# Substitutions in a nanobody against N-(5'-phosphoribosyl)anthranilate isomerase

The target is N-(5'-phosphoribosyl)anthranilate isomerase from Bacillaceae.

Target sequence: MVLPKLKYCGIRNECDLKLVSHSLNQYVGFIFAESKRKVSPLDVRKWLEQVKMSNKKLVAVFVNPSLDEIKEAFKEVHFDVIQFHGNESVDFIKKVKALYSTEVWKALHHHSQTLNEMDVYKEIVDGYVIDSRTKNEWGGTGKSFDWNAVPAYIEFSTSHQKACFIAGGVNKDNILRLIDLKPDGIDLSSGIEENEQKAAHKIEELEERVLQHVKLS

Starting nanobody, numbered sequentially along the chain: QVQLVESGGGLVQAGASLRLSCAASGSSDLDNVILYGWYRQAPGKQRELVAAISSTGGYTNYADSVKGRFTISRDRAKNMVYLQMNSLKPEDTAVYYCNFFYYTDDGTADSWGQGTQVTVSS

All structures and effects described here are computed, not measured by experiment.

## Step 1: Y103D

Binder Y103, in CDR3, lies against target L3, P4, K5 and Q26, hydrogen bonding to Q26 and the P4 backbone. How does Y103D affect affinity?

Prediction: Affinity falls sharply, and no reliable binding mode emerges. The short, charged aspartate probably cannot replace the ring's packing or reach its hydrogen bond partners.

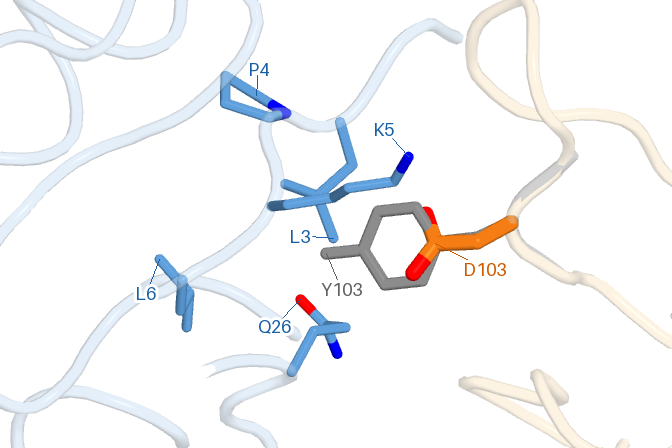
Y103D overlaid on the parent pose, with the old side chain gray, the new one orange and target L3, P4, K5, L6 and Q26 blue. Each close-up shows one of several predicted models, with close polar atoms joined by dashes; only those that persist from model to model count as bonds in the text.

## Step 2: D105Y

Binder D105, in CDR3, only grazes target K5. True or false: D105Y strengthens binding.

Prediction: False; binding is essentially unchanged. Y105 hydrogen bonds to target K5 through its own backbone, which requires no aromatic ring.

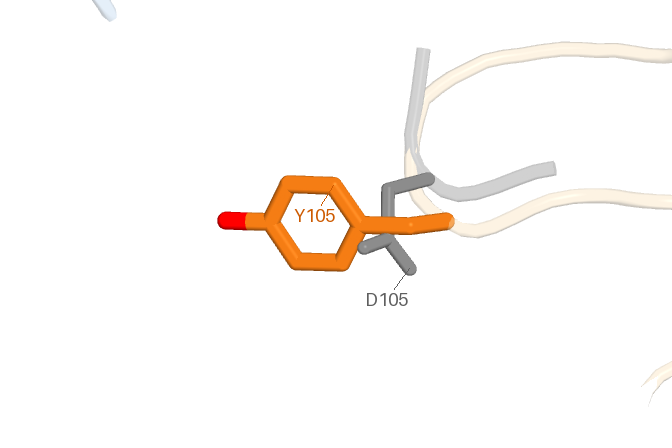
D105Y, with no target residue near enough to show.

## Step 3: Y103L

Does Y103L, which replaces the ring resting on target L3, P4, K5 and Q26, weaken binding?

Prediction: Yes, severely. The variant has no convincing placement on the target, suggesting that hydrophobicity alone cannot stand in for tyrosine.

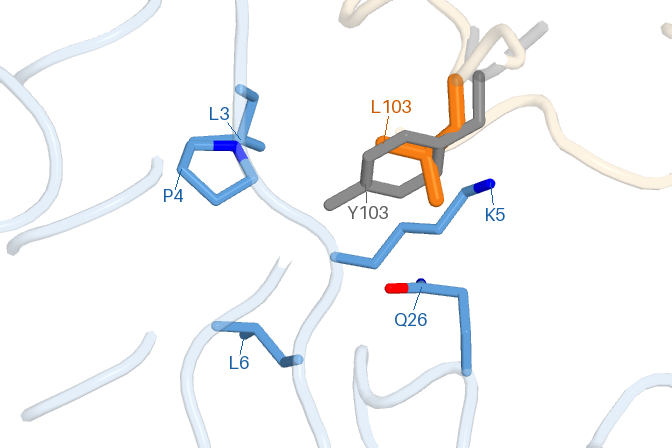
Y103L overlaid on the parent pose, beside target L3, P4, K5, L6 and Q26.

## Step 4: D29F

Binder D29, in CDR1, makes no lasting target contact. What effect does D29F have on affinity?

Prediction: There is no discernible effect. Phenylalanine also fails to engage the target, so its greater hydrophobic surface apparently goes unused.

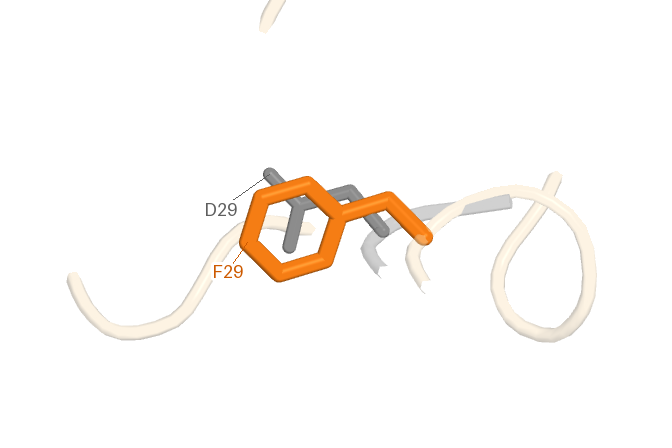
D29F, with no target residue within drawing range.

## Step 5: I34F

Binder I34, in CDR1, rests against target L3. True or false: I34F strengthens binding.

Prediction: False; binding gets weaker. F34 touches target L3, L211 and V214, and binder T108 gains a hydrogen bond to the L3 backbone. However, binder F101 leaves L3, and Y103 loses its bond to target Q26. The bulky ring may crowd its neighbors.

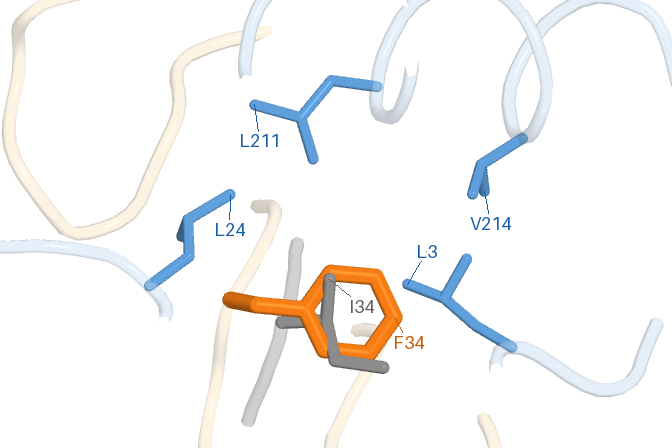
I34F among target L3, L24, L211 and V214.

## Step 6: N61W

Binder N61, in CDR2, has no consistent target partner. Does N61W weaken binding?

Prediction: No, binding looks unaffected. W61 meets target K215, while binder L35 loses target L211 and V214. The gain and loss may cancel.

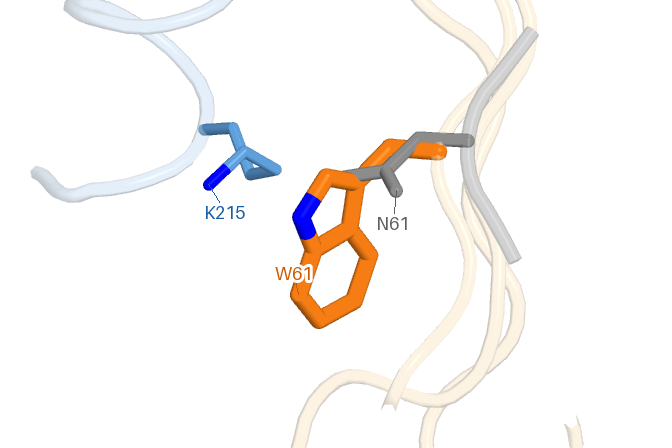
N61W beside target K215.

## Step 7: D105E

D105E lengthens the acidic side chain that brushes target K5. How does affinity respond?

Prediction: Affinity stays about the same. The E105 backbone hydrogen bonds to K5, and binder D31 meets target N55. As with tyrosine here, the new side chain seems to add little.

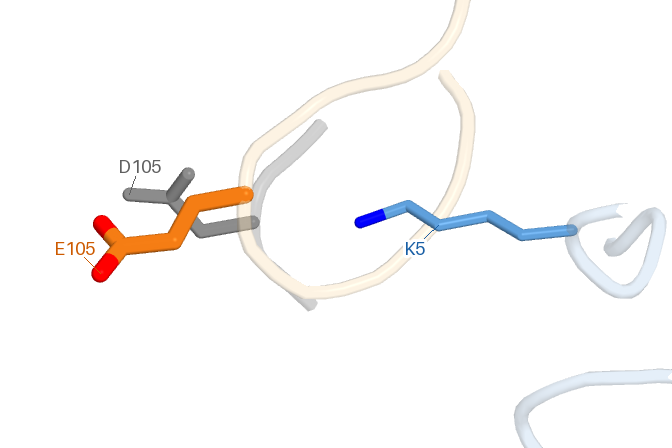
D105E beside target K5.

## Step 8: Y103I

Binder Y103 both packs against and hydrogen bonds to target P4 and Q26. True or false: Y103I strengthens binding.

Prediction: False; binding gets much weaker, and the bound arrangement becomes uncertain. Like leucine, isoleucine probably lacks the reach and polar tip this site needs.

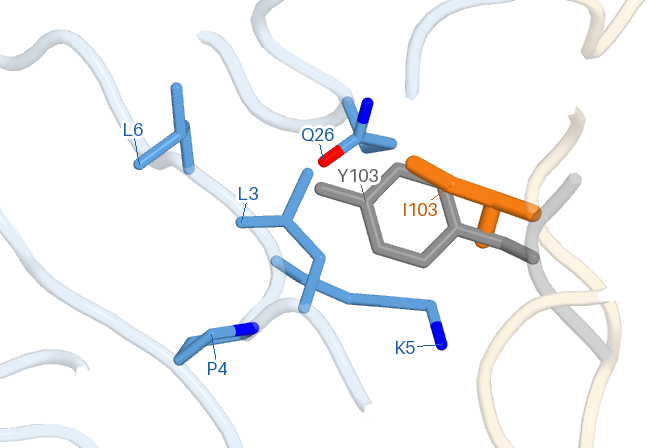
Y103I with target L3, P4, K5, L6 and Q26.

## Step 9: Y103E

Y103E puts an acid where tyrosine contacts target L3, P4, K5 and Q26. Does it weaken binding?

Prediction: Yes, greatly, and no dependable complex is found. Despite the nearby lysine, glutamate seems unsuitable, perhaps because its carboxylate cannot donate a hydrogen bond to the P4 carbonyl.

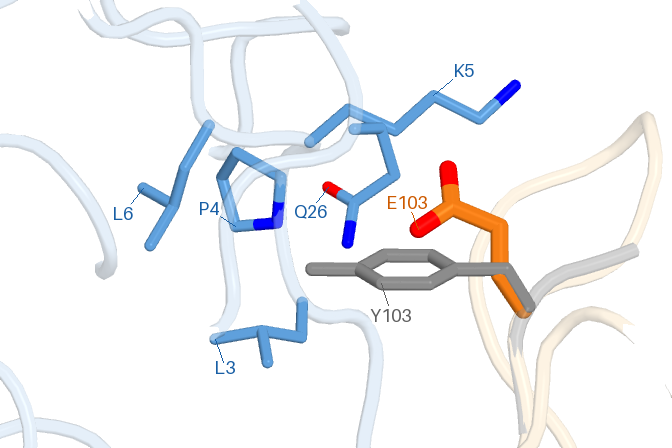
Y103E overlaid on the parent pose, near target L3, P4, K5, L6 and Q26.

## Step 10: T104I

Binder T104, in CDR3, makes marginal contact with target K5. What does T104I do to affinity?

Prediction: It makes no clear difference. I104 bonds to K5 through its main chain, so the threonine hydroxyl appears dispensable.

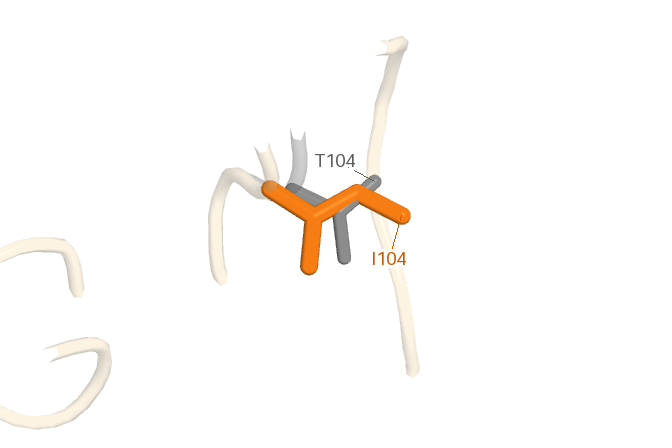
T104I, with no target residue close enough to appear.

## Step 11: Y103F

Y103F removes only the hydroxyl from the tyrosine that hydrogen bonds to target Q26 and the P4 backbone. True or false: it strengthens binding.

Prediction: False; binding gets far weaker. F103 still lies against target L3, P4, K5 and Q26, but the hydrogen bonds vanish, and binder L35 loses target V214. This points to the hydroxyl as essential, since the ring alone does not suffice.

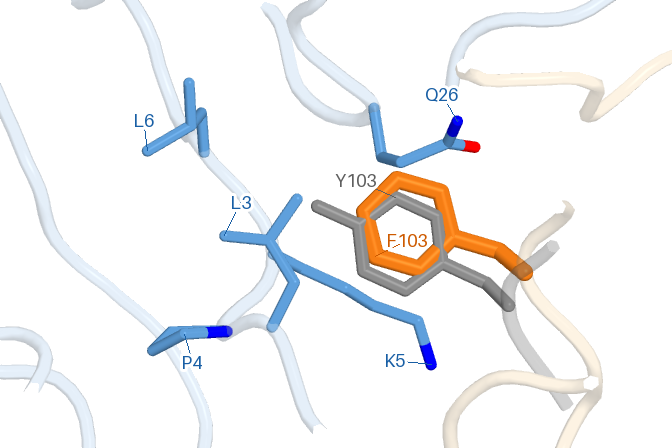
Y103F against target L3, P4, K5, L6 and Q26.

## Step 12: G58K

The parent sequence is still the starting nanobody, whose G58, in CDR2, has no stable target contact. Does G58K weaken binding?

Prediction: No, it strengthens it. K58 hydrogen bonds to the backbone of target H22, although binder Y59 stops packing against target Q212. Lysine's length probably brings a polar partner within reach. G58K joins the parent sequence.

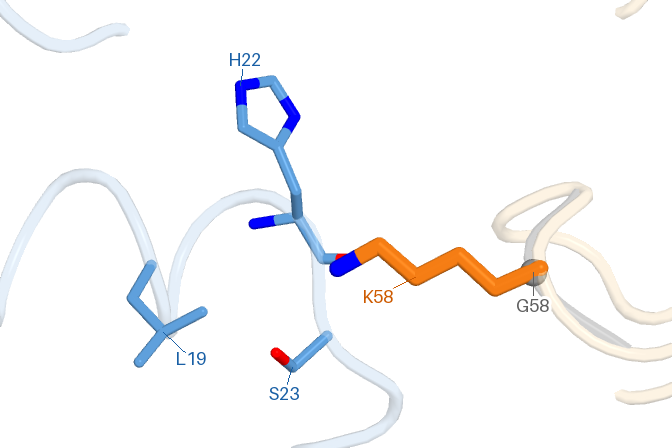
G58K near target L19, H22 and S23.

## Step 13: Y59F

Binder Y59, in CDR2, sits on target helix residues E208 and L211 and hydrogen bonds to Q212. How does Y59F affect affinity?

Prediction: Affinity increases. F59 keeps E208 and L211, gives up the hydrogen bond and contacts target L216, as binder L35, L49 and A52 now do too. Binder L35 loses target L211, and F101 loses target M1 and L3. Removing the hydroxyl plausibly lets L216 settle into a nonpolar pocket. Y59F is carried forward.

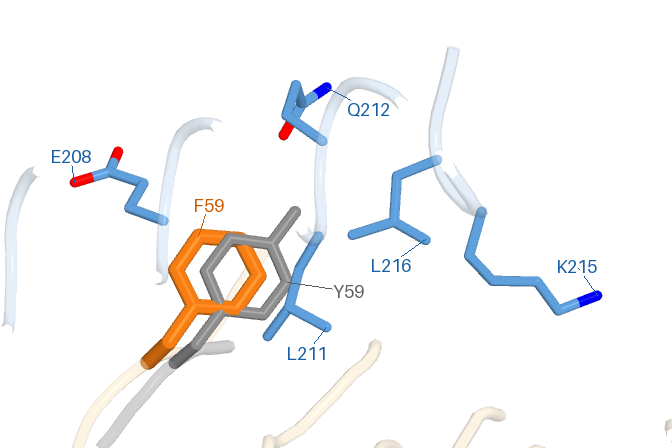
Y59F with target E208, L211, Q212, K215 and L216.

## Step 14: F101E

Binder F101, in CDR3, now leans on target V214 and K215. True or false: F101E strengthens binding.

Prediction: False; binding is much weaker, with no well-defined complex. Glutamate could in principle pair with K215, but nonpolar packing against valine and the lysine's carbon chain probably matters more.

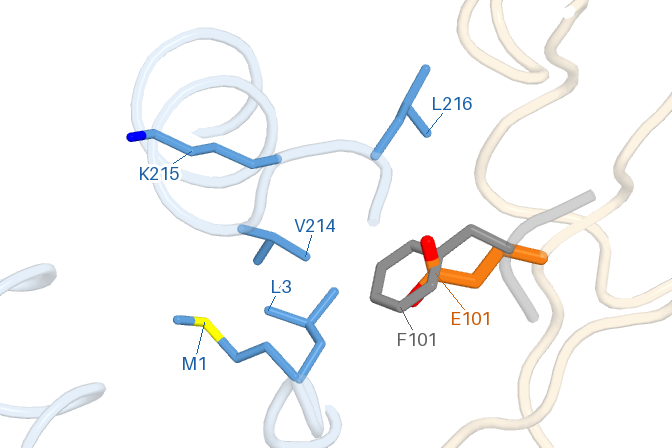
F101E with target M1, L3, V214, K215 and L216.

## Step 15: I34L

I34L moves the branch point of the binder side chain touching target L3. Does it weaken binding?

Prediction: No, binding improves. L34 contacts target L3 and L24. Binder D31 meets target N55, the T104 backbone bonds to target K5, and K58 trades target H22 for a salt bridge with E204. Binder Y103 loses its bond to target Q26, so that loss alone is unlikely to explain step 5. Leucine may fit better than isoleucine without phenylalanine's bulk. I34L enters the parent sequence.

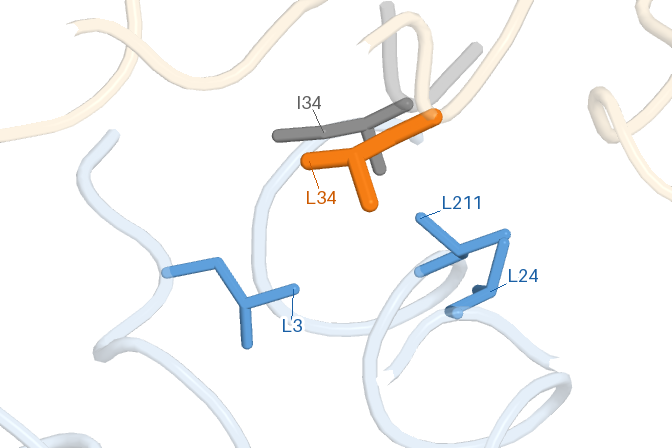
I34L among target L3, L24 and L211.

## Step 16: T108S

Binder T108, in CDR3, packs against target L3 and hydrogen bonds to its backbone. What is the effect of T108S on affinity?

Prediction: Affinity drops steeply. S108 bonds to the backbone of target M1 and L3, but neither it nor binder L34 packs against L3. Binder L35 and L49 also lose target L216, despite new contacts to target K215 and M1. Threonine's methyl group may brace the surrounding hydrophobic packing.

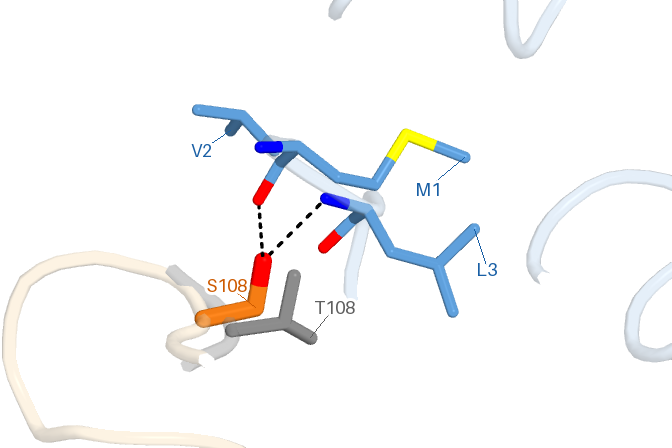
T108S beside target M1, V2 and L3.

## Step 17: D110Y

Binder D110, in CDR3, forms a salt bridge with target K215. True or false: D110Y strengthens binding.

Prediction: False; binding weakens greatly. Y110 touches and hydrogen bonds to target S217, but the salt bridge is gone. Binder L34 loses target L3, L35 loses K215, and F59 exchanges target L216 for Q212. The charge pair probably helps position the target's C-terminal tail.

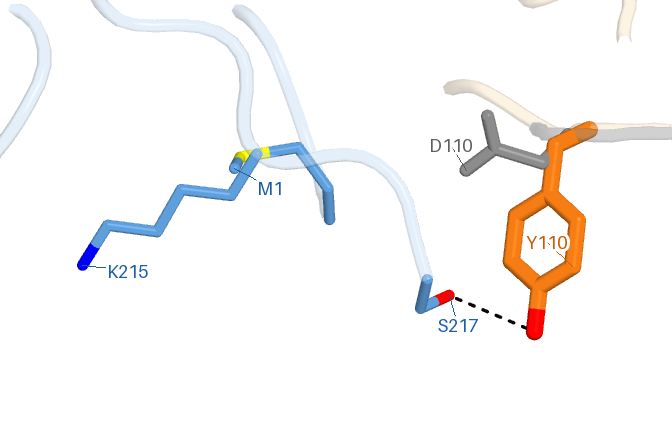
D110Y with target M1, K215 and S217.

## Step 18: S28H

Binder S28, in CDR1, has no persistent contact with the target. Does S28H weaken binding?

Prediction: No, binding looks much the same. Histidine finds no partner either, presumably because the position lies outside the interface.

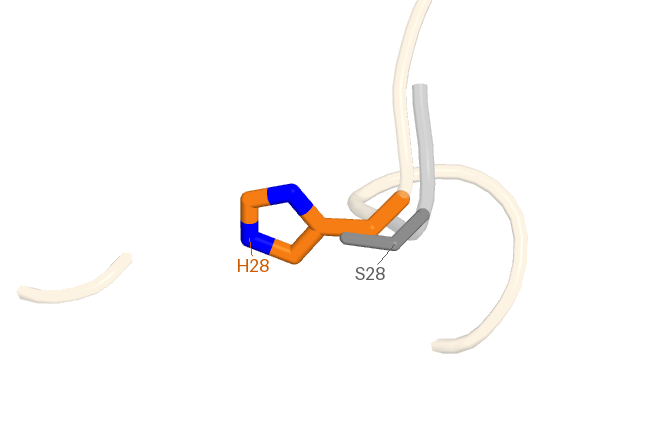
S28H, with no target residue close enough to draw.

## What this target wants from a binder

The best design carries I34L+G58K+Y59F and is predicted to bind far better than the starting nanobody.

Final sequence: QVQLVESGGGLVQAGASLRLSCAASGSSDLDNVLLYGWYRQAPGKQRELVAAISSTGKFTNYADSVKGRFTISRDRAKNMVYLQMNSLKPEDTAVYYCNFFYYTDDGTADSWGQGTQVTVSS

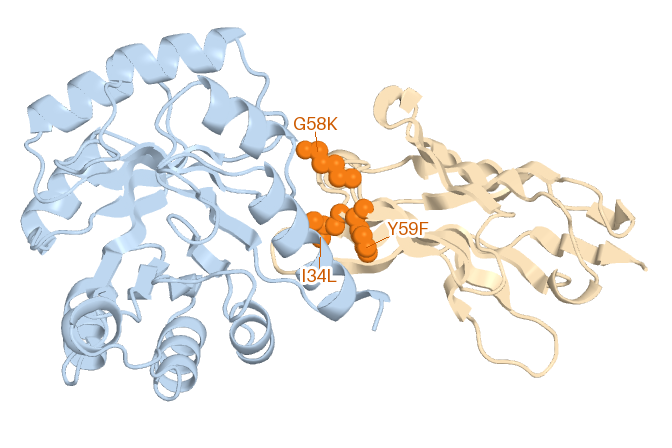
The final complex, with the target pale blue, the binder pale orange and the side chains of I34L+G58K+Y59F as orange spheres.

The predictions favor a binder that holds both ends of the target chain. At the N-terminal end, they call for tyrosine at binder position 103, with its ring against target L3, P4, K5 and Q26 and its hydroxyl bonded to the P4 backbone. Target L3 is best served by threonine at binder position 108 and leucine at 34.

At the C-terminal end, they favor nonpolar packing: binder F59, L35, L49 and A52 around target L216, and binder F101 against target V214 and K215. Complementary charges complete the site, pairing binder K58 with target E204 and binder D110 with target K215.

The predictions argue against replacing binder Y103, even with phenylalanine, and against an acid at 101, phenylalanine at 34, serine at 108 or tyrosine at 110. The substitutions tried at binder positions 28, 29, 61, 104 and 105 offer no clear predicted gain, even when they add a contact.